The binder covers a mostly greasy strip along one helix of its target, where alanines, a methionine and a leucine lie exposed. Polar and charged groups surround the strip: an arginine and a serine along the helix, a glutamine near its end, a lysine on a neighbouring strand, and a histidine and a glutamate on a nearby loop. A good partner has to fill the greasy part and still satisfy that rim. The target is a MarR family winged helix-turn-helix transcriptional regulator from Arthrobacter, a family of DNA-binding proteins. The binder is a minibinder of 64 residues, built from three helices and the loops between them.

Every structure here was modelled, and every verdict on binding was computed from a predicted interface; nothing was measured.

Target sequence: MTETSGPADLPAGDATPPSGTEPDKDTAIEDLEQELSVLWRRARASSHRIAREVHPEMEPSAYGLMVLLHQQGPMRLTDLAAAVGVGKPSLSRQVAMLQALGLVEKHADPEDGRAQPINLTKVGAARLEGTATARKEHFRRTWTGWEAEELHTLVRLLHKLNASVRRAGDQPDDEPPGPDGSDGS

Starting binder sequence: QSFFSEKNARAFLKYAIHEKGIRSQEEVLKDFRRIVEENPDISPEDAKAFADFIRENFEEELRQ

This is the structural model for those sequences.
């Protein structure tokens, strides 16, 4: 029994021929969507574990915040919110907890004393780097059965994919009309 | 999500005592109040619960 789409709700797509030696582009896109869905589910399931390796109470989004600060250096709260794409109240709460745990700090901007850029503390950077080392070792074991050429190809294709996703994201999202109200489901 | 949880408050208390070396309950509370002042989105209810946890657990944590 297929668990994906209900058969009665699909267009007549069961006439798709089997792939030959090289699958056509539409079949390849469908297979890719399936593989990416598996990756996203696994990444989401492990995201709390990754953050908790940095600190037992860390939420996954806070880990990403620390990575960004480590890469880009001090940032104001508004710039950080824009970079991660979340609302300021949620980000402010995460920053406050990170600050309470001694992982980030705020300091006065010499040019504007009201602006308080956020940066990693020495402790925060060290914990992030320690976790990254352990994750790198575990990650390397994933690739034990892979040849170097396969990895280089995958890197090139993922880079291309990331660029394609960025271009698509530059188009305005089509905001759905509000619910029809009377028959929304 | 609440800023206060028992795990968050214990993590702060452990950090204050064992990594910053603070050995006075009053100084731990002072550090916490400073964080609250710098973060206005923390609700008064969460701030109170966090401070109460510090008062109730400081001596036990200090002994560890």
């Amino acid at each position: 029994m297929t668990e994906t789409s209900g058969p009665a709700d699909l267009p007549a797509g069961d006439a798709t021929p089997p792939s030959g030696t090289e699958p056509d582009k539409d079949t390849a896109i469908e297979d890719l969507e399936q593989e990416l869905s598996v990756l996203w589910r696994r990444a989401r399931a492990s995201s709390h574990r990754i953050a908790r390796e940095v600190h037992p109470e860390m939420e996954p989004s806070a880990y990403g915040l620390m990575v960004l600060l480590h890469q880009q250096g001090p940032m104001r709260l508004t710039d950080l919110a824009a970079a991660v794409g979340v609302g300021k109240p949620s980000l402010s709460r995460q920053v406050a907890m990170l600050q309470a745990l001694g992982l980030v700090e705020k300091h006065a901007d010499p040019e504007d004393g009201r602006a308080q850029p956020i940066n990693l503390t020495k402790v925060g950077a060290a914990r992030l780097e320690g976790t990254a080392t352990a994750r790198k070792e575990h990650f390397r074991r994933t690739w034990t059965g892979w040849e170097a050429e396969e990895l280089h190809t995958l890197v090139r294709l993922l880079h291309k994919l990331n660029a394609s996703v960025r271009r698509a994201g530059d188009q305005p999202d089509d905001e759905p009309p509000g619910p029809d109200g009377s028959d929304g489901s | 999500q609440s800023f206060f949880s028992e795990k968050n408050a214990r993590a702060f208390l452990k950090y204050a005592i064992h990594e910053k070396g603070i050995r006075s309950q009053e100084e731990v509370l002072k550090d916490f109040r400073r964080i609250v002042e710098e973060n206005p989105d923390i609700s008064p209810e969460d701030a109170k619960a966090f401070a109460d946890f510090i008062r109730e657990n400081f001596e036990e944590e200090l002994r560890q």

In the starting model, the binder's F3 lay on the target's R93, A96 and M97, while F12 and I35 reached A100. Y15 sat against L101 and G102, K7 lay against E57, and E19 formed a salt bridge with R127. At the other end, E38, N39 and D41 hydrogen-bonded with Q99, K106 and S92. Each round below tried its substitutions on the baseline, the best design so far.

Round 1 combined S2->L, E38->W and F50->L. S2, in the leading loop, only grazed the target's R93, and F50, on the third helix, had no steady contact. E38, on the second helix, hydrogen-bonded to Q99 through its side chain and to K106 through its backbone. Predicted affinity fell sharply, and the model no longer placed the binder with any confidence. A likely factor is that tryptophan has no acid group to offer this polar corner. The baseline was unchanged.

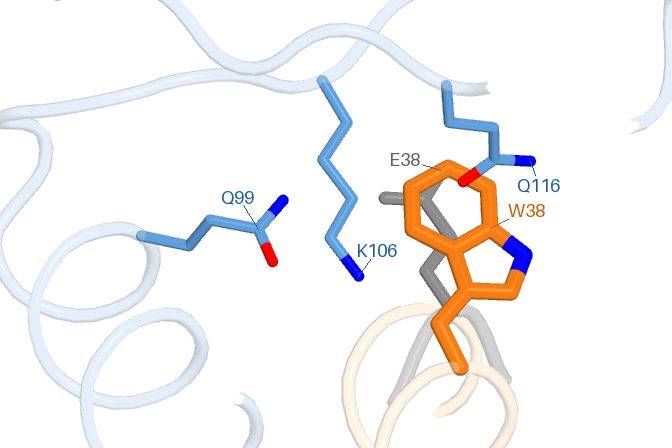
Binder substitution E38->W beside the target's Q99, K106 and Q116, with the old side chain in gray, the new one in orange and the target's residues in blue. Only one of the repeated predictions is pictured each time, with dashes for its possible hydrogen bonds; the text follows the consensus of the predictions, so the two can differ.

Round 2 brought K7->R, F12->H and R34->K. K7 and F12 both sit on the first helix, K7 against the target's E57 and F12 against A100. R34, on the second helix, touched nothing steadily. Predicted binding was stronger, and this design became the new baseline. R7 kept its place against E57 and added a salt bridge, while H12 stayed on A100 and hydrogen-bonded to its backbone. The model also lost Q1's backbone bond to R93, E19's salt bridge and I35's contact with A100. The new polar contacts probably outweighed those losses, though the round can't say which substitution mattered most.

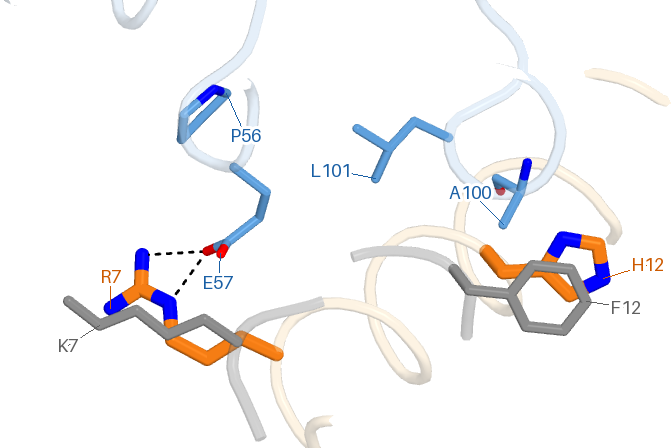
Binder substitutions K7->R and F12->H near the target's P56, E57, A100 and L101.

Round 3 tested N8->K, Y15->M and I35->F. N8 lay lightly against the target's E57 and M97. Y15, further along the same helix, now packed on G102 and V123, and I35, on the second helix, rested on Q99. Computed binding went down by a wide margin, with no dependable placement, so the baseline stood. Methionine is greasy but lacks tyrosine's aromatic ring, which may be part of the reason; the three changes can't be separated.

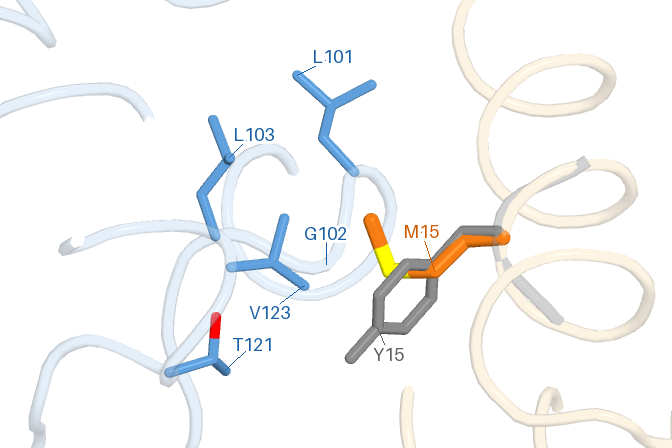
Binder substitution Y15->M, laid onto the earlier design's pose, near the target's L101, G102, L103, T121 and V123.

Round 4 joined Y15->E, E38->D, D41->E and I42->K. Y15 packed on the target's G102 and V123, and E38 held Q99 and K106. In the loop after the second helix, D41 hydrogen-bonded to S92 and I42 packed on A96. The variant scored far below the baseline, which was kept, and its binding pose could not be trusted. Two of the changes put charge where greasy side chains had been, a plausible cost, but the round doesn't isolate it.

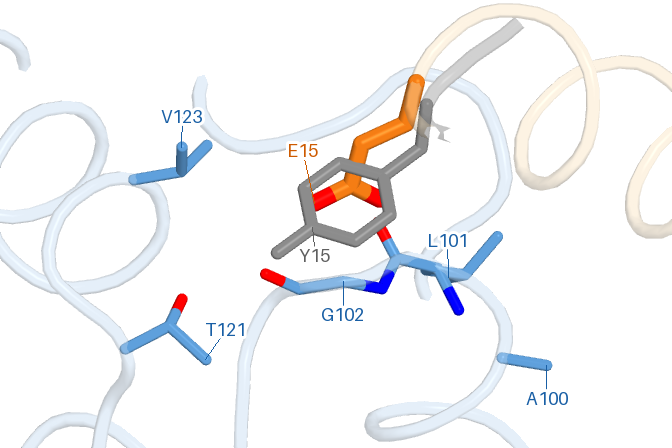
Binder substitution Y15->E, laid onto the earlier design's pose, near the target's A100, L101, G102, T121 and V123.

Round 5 tried F3->M, R7->K, A11->N and F50->Y. F3, in the leading loop, packed on the target's A96, M97 and A100, and R7 held its salt bridge with E57. A11 brushed H55, E57 and L101, and F50 just met A100. Predicted binding was much weaker, and the arrangement at the interface became uncertain. Methionine offers no aromatic ring to the greasy strip, which may have hurt, but three other changes came with it. The baseline carried on.

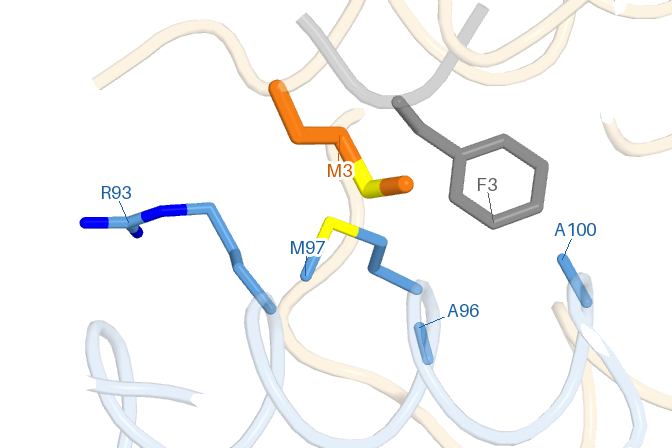
Binder substitution F3->M near the target's R93, A96, M97 and A100.

Round 6 put together A11->I, E19->Q and E38->S. A11 skimmed the target's H55, E57 and L101, and E19, lower on the same helix, made a light contact with V123. E38 hydrogen-bonded to Q99 and K106 and also packed on K106. Predicted affinity dropped steeply, and no reliable complex came out of the model. Serine is shorter than glutamate and carries no charge, so it probably couldn't replace what E38 did beside K106. The baseline remained in place.

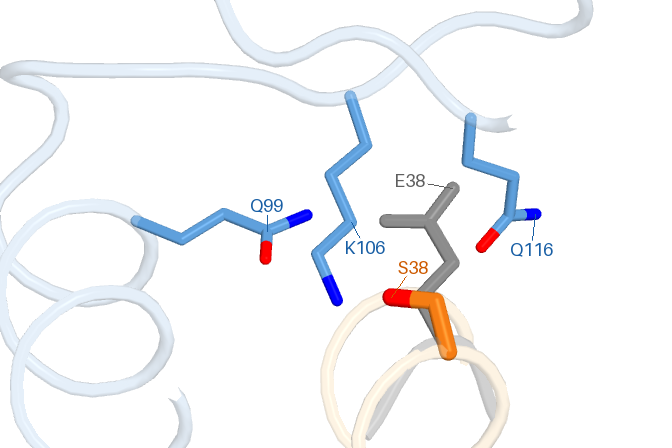
Binder substitution E38->S near the target's Q99, K106 and Q116.

Round 7 combined F3->K, N8->I, Y15->P and I42->V. F3 covered the target's A96, M97 and A100, N8 had only a light touch on E57 and M97, Y15 packed on G102 and V123, and I42 lay on A96. The result scored far below the baseline, with the binder's position left unclear, and was dropped. One likely contributor is proline, which fits poorly in the middle of a helix. With that and a charged lysine at position 3 in the mix, the round says little about isoleucine at position 8.

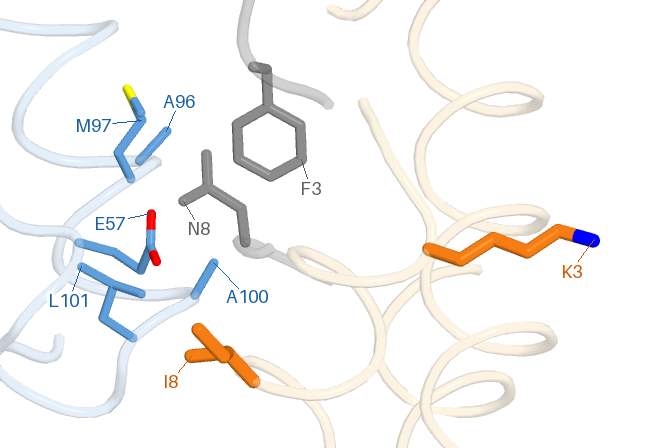
Binder substitutions F3->K and N8->I, laid onto the earlier design's pose, near the target's E57, A96, M97, A100 and L101.

Round 8 tried S2->D, F3->L, R7->F and Y15->S. S2 lightly met the target's M97, next to F3 on A96, M97 and A100. R7 paired with E57, and Y15 lay against G102 and V123. Computed binding fell a long way, and the model lost a credible pose. Phenylalanine can't form a salt bridge with E57, which may explain some of the loss, though the other changes could have contributed as much. The baseline was retained.

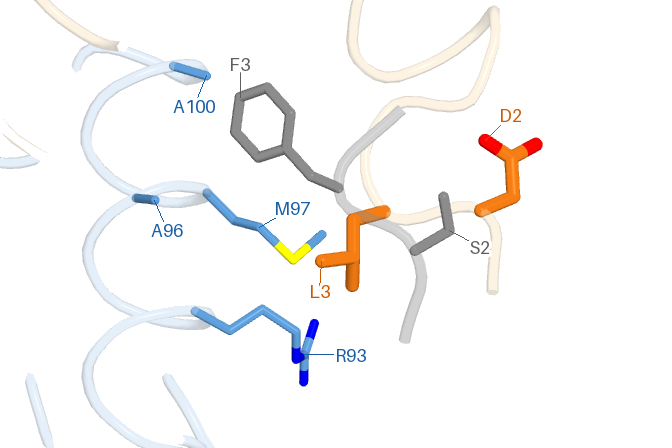
Binder substitutions S2->D and F3->L, laid onto the earlier design's pose, near the target's R93, A96, M97 and A100.

Round 9 brought N8->A, E38->K and N39->K. N8 was in slight contact with the target's E57 and M97. E38 bonded to Q99 and K106, and its neighbour N39, in the loop, packed on A96 and hydrogen-bonded to the same two residues. Predicted binding was far weaker, without a believable interface. Two new lysines next to the target's own K106 would be expected to repel it, a reasonable though unproven explanation. The baseline did not change.

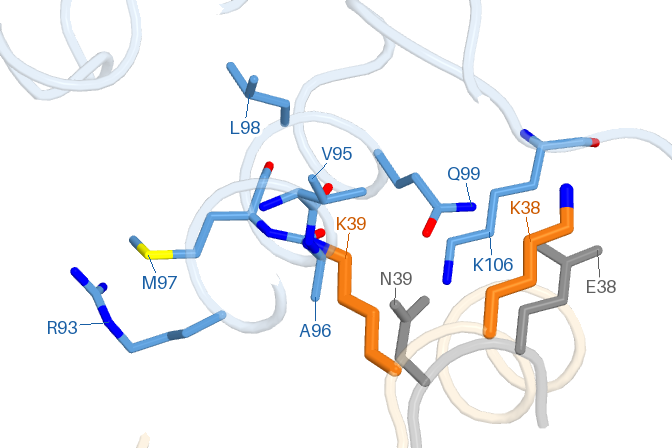
Binder substitutions E38->K and N39->K, laid onto the earlier design's pose, near the target's R93, V95, A96, M97, L98, Q99 and K106.

Round 10 tested E38->K, N39->S and D41->E. E38 and N39 both hydrogen-bonded to the target's Q99 and K106, and D41 did so to S92. Predicted affinity again fell heavily, and the model could not settle on a pose, so the baseline held. Lysine at position 38 once more set positive charge against K106, a probable handicap. The shorter serine and longer glutamate may have added to it.

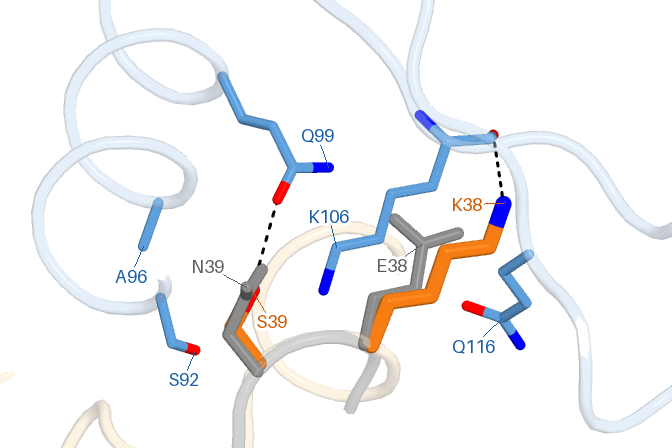
Binder substitutions E38->K and N39->S near the target's S92, A96, Q99, K106 and Q116.

Round 11 joined F4->Y, K30->E and K34->R. F4 sits in the leading loop, and K30 and K34 on the second helix; none of them had a steady contact with the target. The variant scored plainly below the baseline, which stayed. The new side chains made no steady contact either, so the interface doesn't explain the drop.

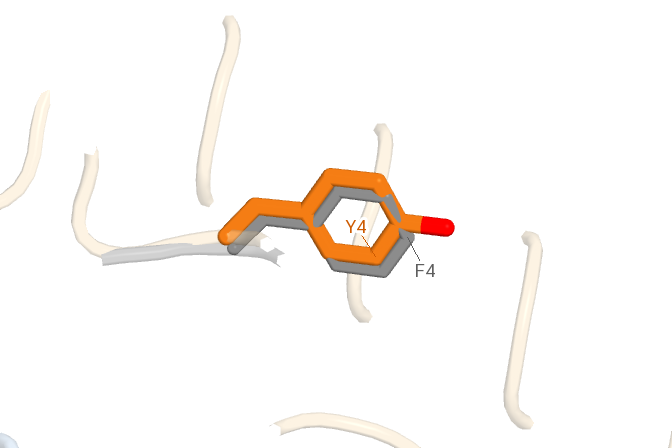
Binder substitution F4->Y, with no target residue close enough to be drawn.

Round 12 combined F3->Y, N8->E, D41->E and F50->I. F3 packed on the target's A96, M97 and A100, N8 sat lightly by E57 and M97, D41 held S92, and F50 grazed A100. Predicted binding was much weaker, and the modelled complex was not trustworthy. Glutamate at position 8 faced the target's E57, like charge near like, which probably didn't help. The previous baseline was kept.

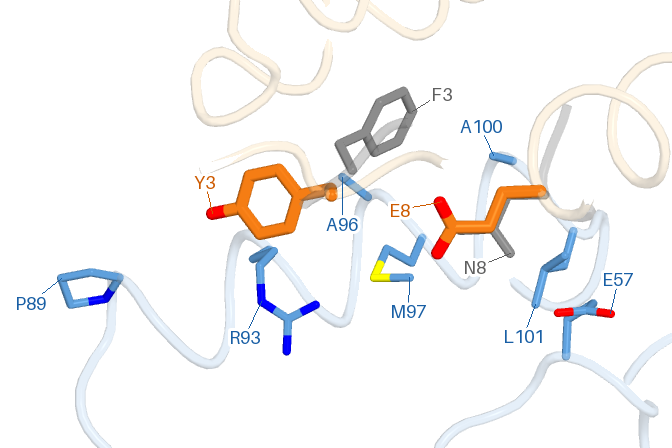
Binder substitutions F3->Y and N8->E, laid onto the earlier design's pose, near the target's E57, P89, R93, A96, M97, A100 and L101.

Round 13 tried R7->W, N8->Q, I35->W and D41->N. R7 formed the salt bridge with the target's E57, N8 lay faintly against E57 and M97, I35 packed on Q99, and D41 hydrogen-bonded to S92. Computed binding went far down, again with no firm placement. Tryptophan has no charge to pair with E57, a likely part of the problem, but the shared blame can't be divided. The baseline survived intact.

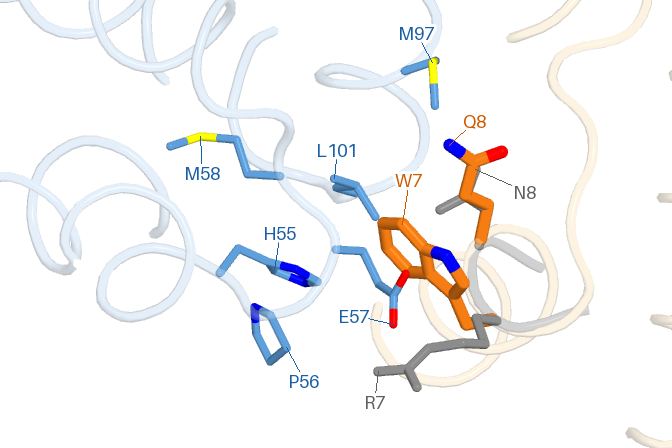
Binder substitutions R7->W and N8->Q, laid onto the earlier design's pose, near the target's H55, P56, E57, M58, M97 and L101.

Round 14 put together N8->L, Q25->P and F50->H. N8, on the first helix, made light contact with the target's E57 and M97. Q25, at the second helix, touched nothing steadily, and F50 only skimmed A100. Predicted affinity rose by a large margin, and this design became the baseline. L8 now packed on M97, A100 and L101, and Q1 regained its backbone bond to R93. F3 lost its contact with A100, H12 lost its hydrogen bond there, and H50 touched nothing. A greasy side chain on a greasy patch is the likeliest source of the gain, though the other two changes may have helped.

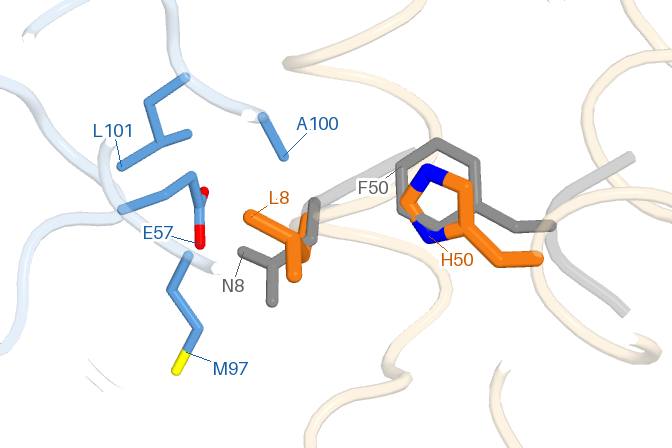
Binder substitutions N8->L and F50->H near the target's E57, M97, A100 and L101.

Round 15 tested K14->R, A16->L, I22->V and V28->A. K14 and A16 lie on the first helix, I22 in the loop after it, and V28 on the second helix. None had a steady contact with the target. Predicted binding was stronger, and the baseline moved to this design. The new side chains didn't touch the target steadily either, so the contacts leave the gain unexplained.

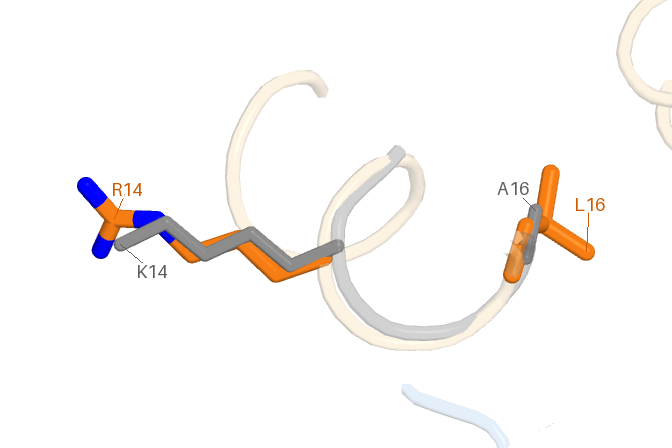
Binder substitutions K14->R and A16->L, with no target residue close enough to be drawn.

Round 16 brought F3->V, H12->I and N39->R. F3 packed on the target's A96 and M97, H12 on A100, and N39 on A96 while hydrogen-bonding to Q99 and K106. The variant scored far below the baseline, and its pose was unreliable, so nothing was carried forward. Arginine at position 39 brought positive charge close to K106, which may have worked against it, as may the smaller valine at position 3.

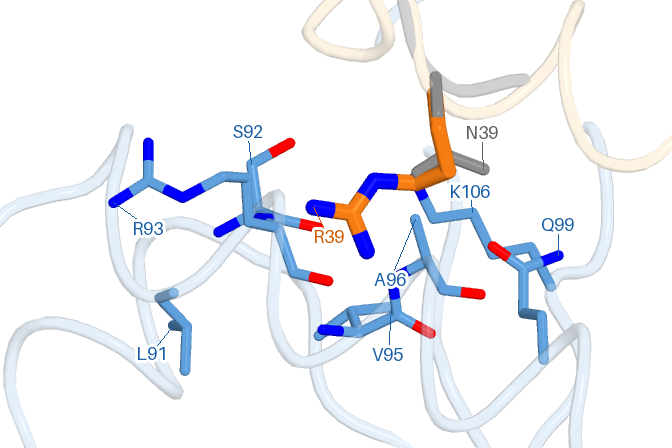
Binder substitution N39->R, laid onto the earlier design's pose, near the target's L91, S92, R93, V95, A96, Q99 and K106.

Round 17 combined E6->I, L8->A, H12->Y and V22->L. E6 and V22 had no steady contact. L8 packed on the target's M97, A100 and L101, with H12 beside it on A100. Computed binding dropped greatly, and the model gave no dependable complex. Alanine is much smaller than leucine and would cover less of that greasy patch, a likely but not isolated cause. The baseline stayed as it was.

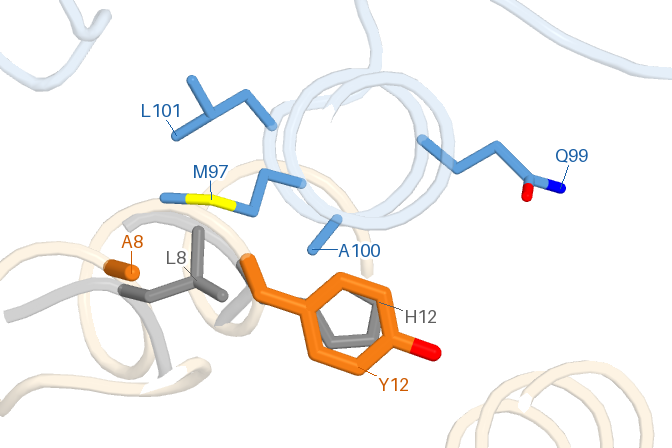
Binder substitutions L8->A and H12->Y near the target's M97, Q99, A100 and L101.

The best design overall was therefore the one from round 15, with predicted affinity far above the start.

Final binder sequence: QSFFSERLARAHLRYLIHEKGVRSPEEALKDFRKIVEENPDISPEDAKAHADFIRENFEEELRQ

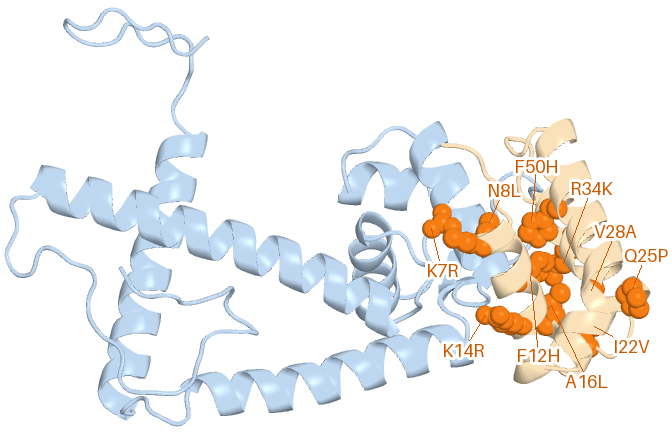
The whole final complex, with the target in pale blue, the binder in pale orange and the side chains that differ from the start as orange spheres.

What does this target want from a binder? The predictions favor a greasy first helix with a charged anchor beside it. At position 8, leucine over the target's M97, A100 and L101 came with the largest gain, while lysine, alanine, glutamate and glutamine all appeared in failed rounds. Isoleucine failed too, but in a round with other disruptive changes, so it remains open. At position 7, arginine facing E57 did best; lysine, phenylalanine and tryptophan did not hold up in the company they were tried in. Histidine at position 12 suited A100 in the predictions, and neither isoleucine nor tyrosine improved on it.

Aromatic side chains are favored at positions 3 and 15. Phenylalanine at 3 outlasted methionine, lysine, leucine, tyrosine and valine, and tyrosine at 15 outlasted methionine, glutamate, proline and serine. Isoleucine at 35, against Q99, was never bettered by a larger aromatic.

The polar end seems exacting. The predictions favor glutamate at 38 and asparagine at 39, which together engage Q99 and K106, and aspartate at 41 for S92. Extra positive charge near K106 is best avoided, and even close relatives, such as aspartate at 38 or glutamate and asparagine at 41, never appeared in a winning round. Isoleucine at 42, on A96, is also worth keeping. All of these failures came in combinations, so each is a caution, not a proof. Positions away from the target deserve care as well: changes there moved the predictions both up and down, for reasons the contacts don't show.